Side-chain substitutions in a minibinder for ariadne-2

The target is probable protein ariadne-2 from Cyprinoidei, possibly a single domain of it: MSNDEKRYDGSETDIKFVKRCCDIDPYDDDPNVLRAELSCGHVTAPQTLTDYCRIQLEQGKPELICPKCKQQWSYIEVRKLAKLTPEEHQNFEENLAKNAARKMVDIKNVSILPSHLLSSHVLKVG

The starting design is a 65-residue minibinder: DLIDLVKKKLKERLGDEESEKAIKLLASMSPQVNSFMEMVGSEDNEDFYDRMADVFAEVFMERLQ

Co-folded model of the target and the binder:
């Protein structure tokens, strides 16, 4: 049952199933486990992807990046390939928003210049 | 729209005068907010927007006071 670990059973739609070992966690190497290819070409099982992304979000990361090639994954892809439960999905969304909002505020609080100079530099950031 | 909902929540929490700084910052960050929404792949439902707006309002309120 899935209370210990999430797995693919092959019925999932729009997933590129593979039988290769995981690229993210070297201990995720059971040859009987069905895995998926991410958009970056690297391979994961659903629980491994969940655990990796949870740690990244807990560390304050505002985006989800492959540890092997550094390409960014969309959250849509992560949600699907990690088979996130409704609780995991809500938690991940909220942490992504928190991390993104904190980065936005932290960028604007680096220094205070006269407002006309700061407004000019802010307009060029876009 | 998420930005308008965040503005509304900031005004509700702080009042019109005290929310002004946070609302000006939020308006200046519209491209970054839009990039976030594209990355998350927003669901078209009111609960999603309400939850995201609460998170943004809370962070902006606490970090700018």
């Amino acid at each position: 049952m899935s209370n210990d670990e999430k797995r693919y059973d092959g019925s999932e739609t729009d997933i590129k199933f593979v039988k290769r070992c995981c690229d993210i966690d070297p201990y995720d190497d059971d040859p009987n486990v069905l895995r998926a290819e991410l958009s970056c070409g690297h391979v994961t099982a659903p629980q491994t992807l969940t655990d990796y992304c949870r740690i990244q979000l807990e560390q304050g990361k505002p985006e989800l990046i492959c540890p092997k090639c550094k390409q960014q994954w969309s959250y849509i892809e992560v949600r699907k390939l990690a088979k996130l439960t409704p609780e995991e999905h809500q938690n991940f969304e909220e942490n992504l928003a928190k991390n993104a909002a904190r980065k936005m505020v932290d960028i604007k609080n680096v220094s205070i210049l006269p407002s006309h100079l700061l407004s000019s530099h802010v307009l060029k950031v876009g | 729209d998420l930005i308008d909902l965040v503005k509304k929540k900031l005004k509700e929490r702080l009042g019109d005068e005290e929310s002004e700084k946070a609302i000006k910052l939020l308006a200046s960050m519209s491209p970054q907010v839009n990039s976030f929404m594209e990355m998350v792949g927003s669901e078209d439902n009111e609960d999603f927007y309400d939850r995201m707006a609460d998170v943004f309002a809370e962070v902006f309120m606490e970090r700018l006071q």

The site centers on a target helix that runs from acidic E93 and E94, through nonpolar L96, A97, A100, A101, M104 and V105, to K108 and N109, with Y75 and nearby loops alongside. The binder covers it with helices 2 and 3. All structures and binding effects here are computed estimates, untested by experiment. Each design modifies the running best, initially the starting sequence, and is compared with it.

1. Substituting Q to V at position 32, F to Y at 36, F to M at 48 and R to L at 63 is predicted to impair binding severely. The complex cannot be modeled reliably, so the new contacts are unknown. Binder F36 originally rests against target L96, A97 and A100, where an added hydroxyl might fit poorly, but no substitution is isolated.

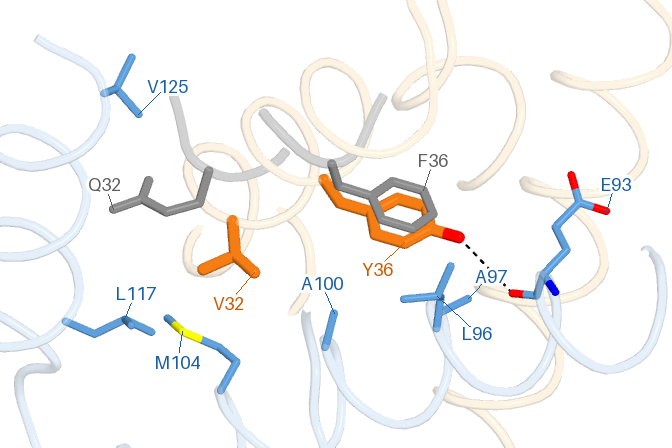
F to Y at 36 and Q to V at 32 near target L96, A97, A100 and M104, with old side chains gray, new ones orange and target residues blue. The close-ups each come from a single predicted structure, whose polar contacts are dashed; a bond that most other predictions lack is treated as absent in the text.

2. With M to I at position 39, E to Q at 43, M to N at 52 and R to N at 63, expected affinity falls sharply. Binder I39 loses a backbone hydrogen bond to target Y75, and Q43 loses the salt bridge to target R79. In helix 3, small, polar N52 only grazes target E93 and A97, which methionine covered. Any of these losses could contribute.

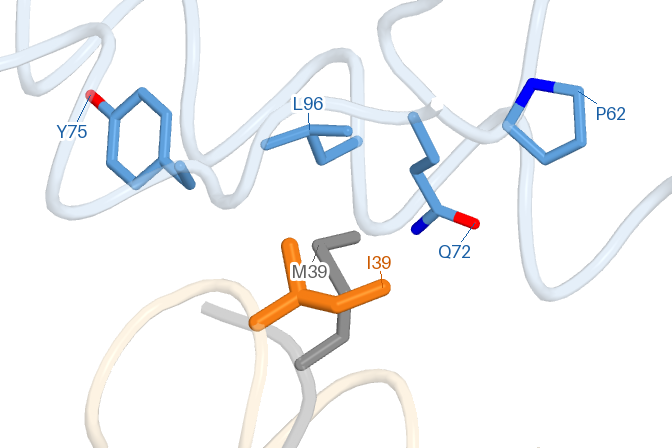
M to I at 39, with target P62, Q72, Y75 and L96.

3. The predicted effect of V to L at position 33, F to M at 36, E to S at 43 and R to K at 63 is strongly negative. Binder K63 preserves the salt bridge to target D106. However, L33 loses target M104, S43 leaves the interface, and M36 shifts from target L96 and A97 toward A101 and M104, suggesting that helix 2 sits differently.

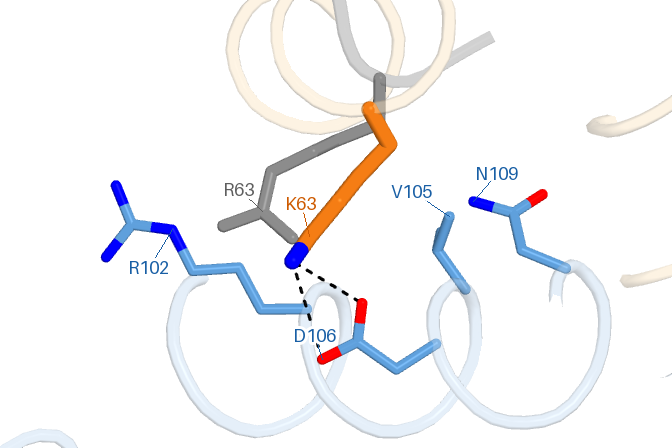
R to K at 63, with target R102, V105, D106 and N109.

4. Q to E at position 32 leaves predicted binding essentially unchanged. Both side chains lie against target M104 from helix 2, probably through the methylene groups they share. The starting design remains the running best.

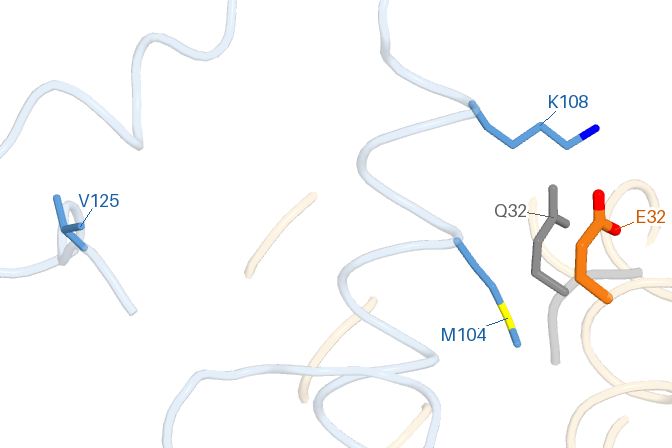
Q to E at 32, with target M104, K108 and V125.

5. After F to A at position 60, the binder is predicted to bind far more weakly. The helix 3 ring touches target V105, which alanine cannot reach. Binder L25 and M29 also lose target K108, and V33 loses target M104, so the ring probably helps seat the neighboring helix too.

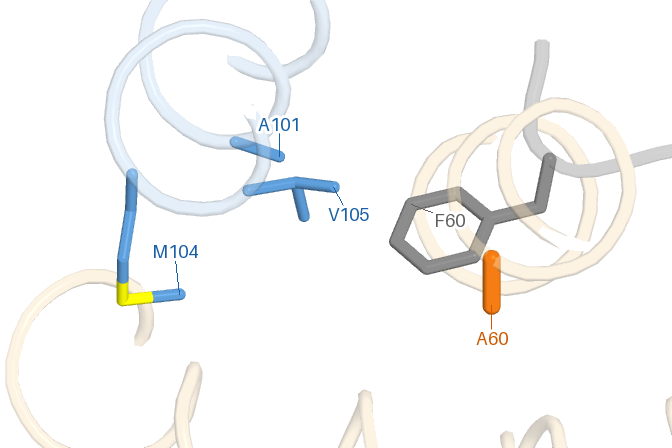
F to A at 60, with target A101, M104 and V105.

6. Combining F to M at position 36, E to I at 43, V to M at 55 and R to K at 63 is expected to reduce affinity greatly. No trustworthy binding arrangement emerges. Binder V55 normally nestles among target E94, A97 and K98, where methionine might be too long, though the blame cannot be assigned.

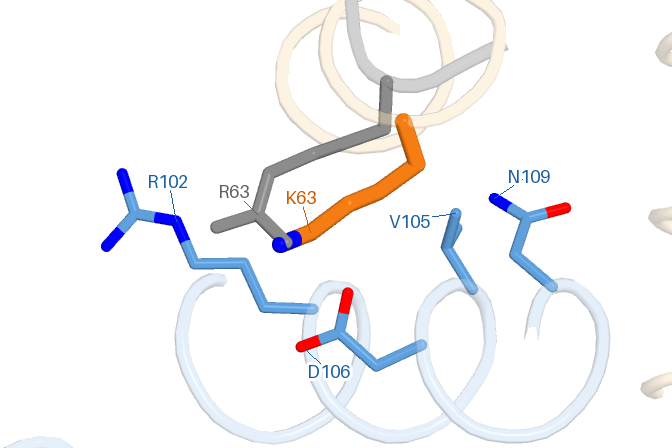
R to K at 63, overlaid on the earlier design's pose, with target R102, V105, D106 and N109.

7. D to N at position 1, K to E at 21, K to E at 24 and Q to E at 32 are together predicted to improve binding. Binder positions 1, 21 and 24 make no lasting target contact before or after, E32 stays against target M104, and R63 loses its salt bridge to target D106. The contacts do not explain the gain. A more negative helix 2 may suit nearby target lysines, although E32 alone was neutral. All four carry forward in the new running best.

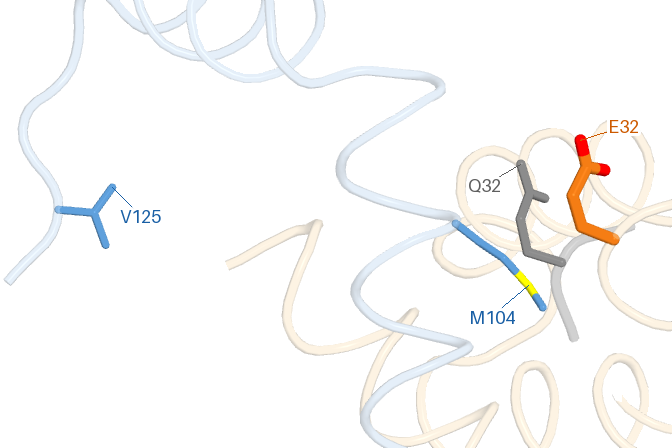
Q to E at 32, with target M104 and V125.

8. For D to E at position 50, the predicted effect is negligible. Neither acid engages the target from this spot on helix 3. Binder R63 regains its salt bridge to target D106 without evident benefit, and D50 is kept.

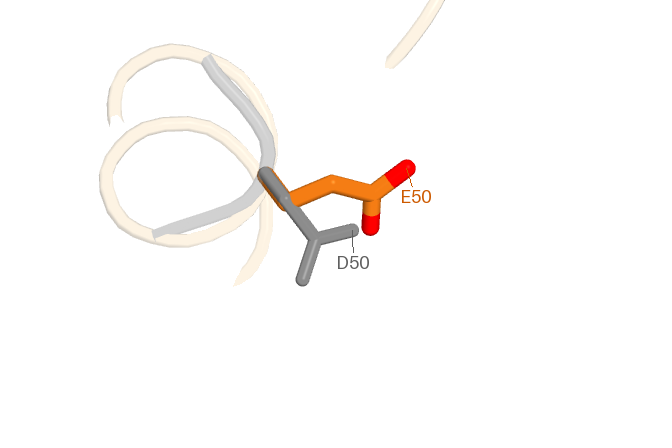
D to E at 50, with no target residue close enough to show.

9. A design with M to I at position 29, S to A at 35, M to E at 39 and R to A at 63 is predicted to bind about as tightly as the running best. Binder I29 preserves contact with target M104 and K108, while position 35 stays outside the interface. E39 gives up the hydrogen bond to target Y75 and contact with L96, and A63 keeps target V105 but loses N109. Binder M39 and R63 thus look dispensable in this combination, which is not carried forward.

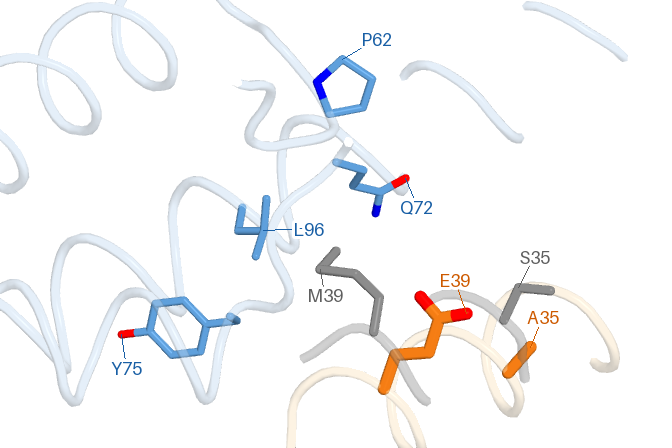
M to E at 39 and S to A at 35, with target P62, Q72, Y75 and L96.

10. V to I at position 33, R to H at 51, V to I at 55 and V to L at 59 have a large negative predicted effect. Both isoleucines retain their partners. Binder H51, shorter and mostly neutral, loses the salt bridges to target E93 and E94, while L59 keeps target A101 but loses K98 and R102. Lost charge pairing and crowding are both plausible causes.

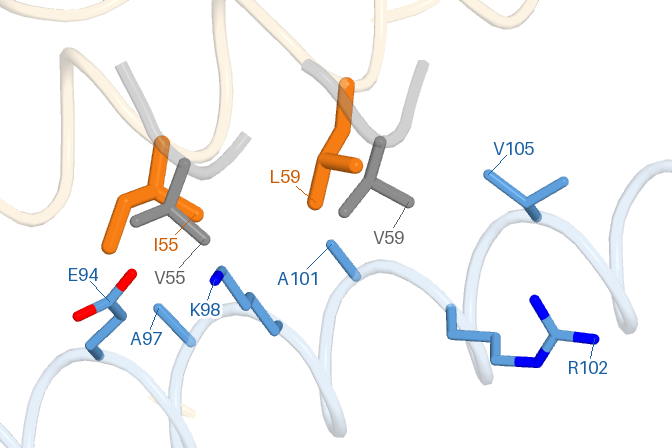
V to I at 55 and V to L at 59, with target E94, A97, K98, A101, R102 and V105.

11. V to M at position 40 is expected to enhance affinity. From the end of helix 2, valine touches only target Y75, whereas methionine also reaches E93 and L96. Its long, flexible side chain probably fills the space between them. Binder M39 also gains contact with target E63, though binder E43 loses its hydrogen bond to target H89. This becomes the running best.

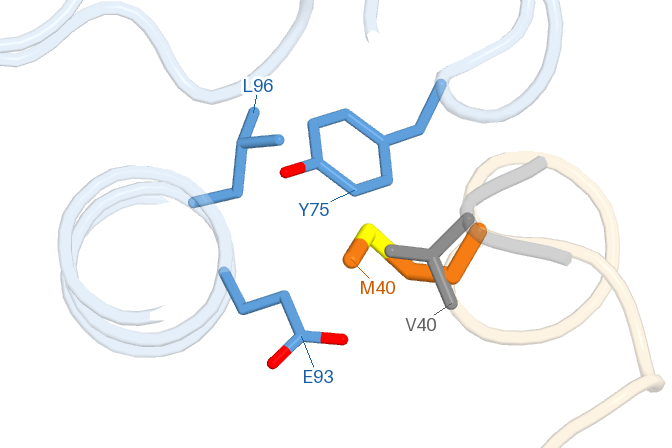
V to M at 40, with target Y75, E93 and L96.

12. Predicted affinity holds steady with F to W at position 48. The phenyl ring in helix 3 lies against target E93, while the indole donates a hydrogen bond to it. This may be an even exchange, since water competes for such bonds. F48 stays.

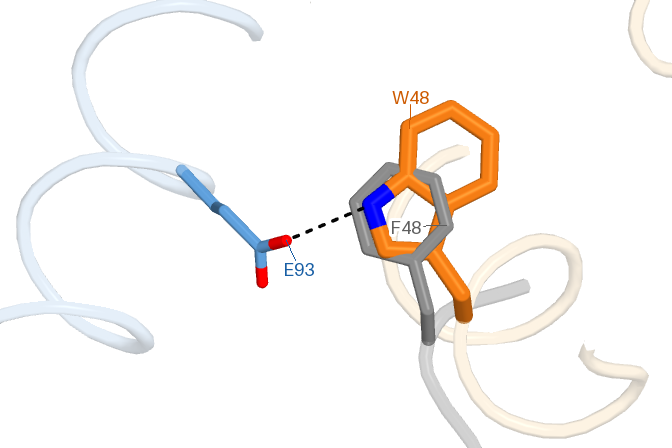
F to W at 48, with target E93.

13. Changing M to D at position 29 is predicted to impair binding. Methionine in helix 2 spans target M104 and K108, but aspartate only brushes K108 and forms no salt bridge. Binder V33 also loses target M104. Nonpolar coverage appears more useful here than a charge opposite the lysine's.

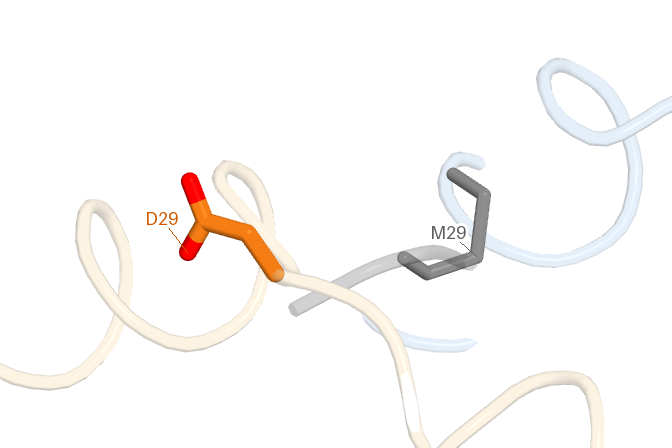
M to D at 29, with the old binder overlaid on the new pose and no target residue close enough to show.

14. The design carrying F to H at position 48, R to K at 51, V to I at 59 and F to Y at 60 is predicted to bind much more weakly. Binder H48 hydrogen-bonds to target E93, but K51 loses the salt bridges to E93 and E94 despite its positive charge. I59 loses target K98, and Y60 keeps target V105 but loses A101 and M104. Helix 3 seems sensitive to exact shape, though the individual effects are unresolved.

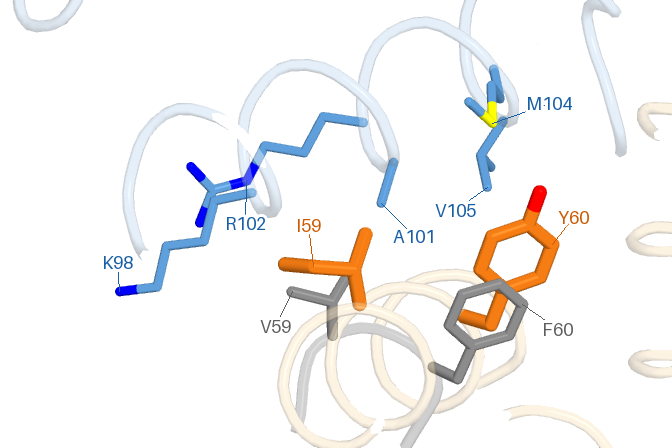
V to I at 59 and F to Y at 60, with target K98, A101, R102, M104 and V105.

15. M to L at position 29 has no appreciable predicted effect. Leucine covers target M104 and K108 as methionine does, suggesting that this position needs nonpolar bulk without being particular about shape. M29 is retained.

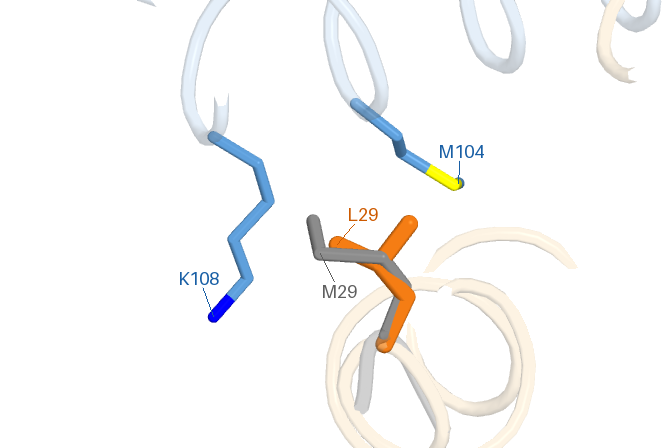
M to L at 29, with target M104 and K108.

16. M to L at position 40 is expected to reduce affinity. Leucine keeps target Y75 and E93 but loses L96, and binder F56 loses target A97. Like valine, this branched side chain apparently lacks methionine's reach.

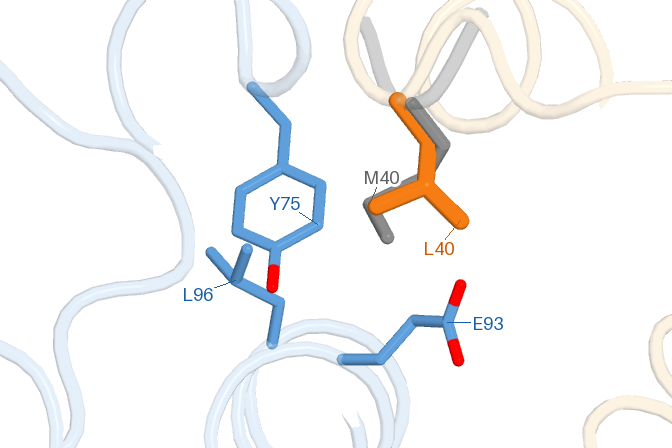
M to L at 40, with target Y75, E93 and L96.

The best overall is design 11, which carries N1, E21, E24, E32 and M40 and is predicted to bind far more tightly than the start, with a confidently modeled interface: NLIDLVKKKLKERLGDEESEEAIELLASMSPEVNSFMEMMGSEDNEDFYDRMADVFAEVFMERLQ

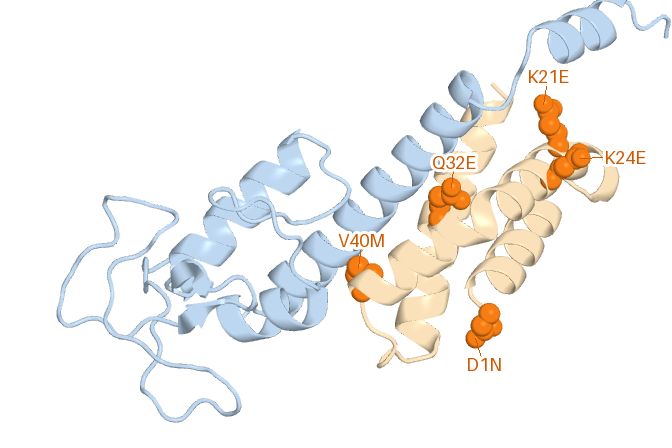
The final complex, with the target pale blue, the binder pale orange and side chains that differ from the start as orange spheres.

The predictions favor a continuous nonpolar face along the target helix. The clearest preferences are binder F60 over target A101, M104 and V105, a long, unbranched M40 reaching target Y75, E93 and L96, and methionine or leucine at 29 across target M104 and K108. Binder F36, M52 and F56 fill the middle, alongside compact valines at 33, 55 and 59, while R51 pairs with target E93 and E94. Their support is less direct, since F56 was never varied and the others changed only in groups.

Binder positions 32, 48 and 50 tolerate similar side chains, and a more acidic helix 2 surface may help. The predictions argue against alanine at 60, aspartate at 29 and shorter, branched residues at 40, and suggest caution with even conservative substitutions at 36, 51 and 59.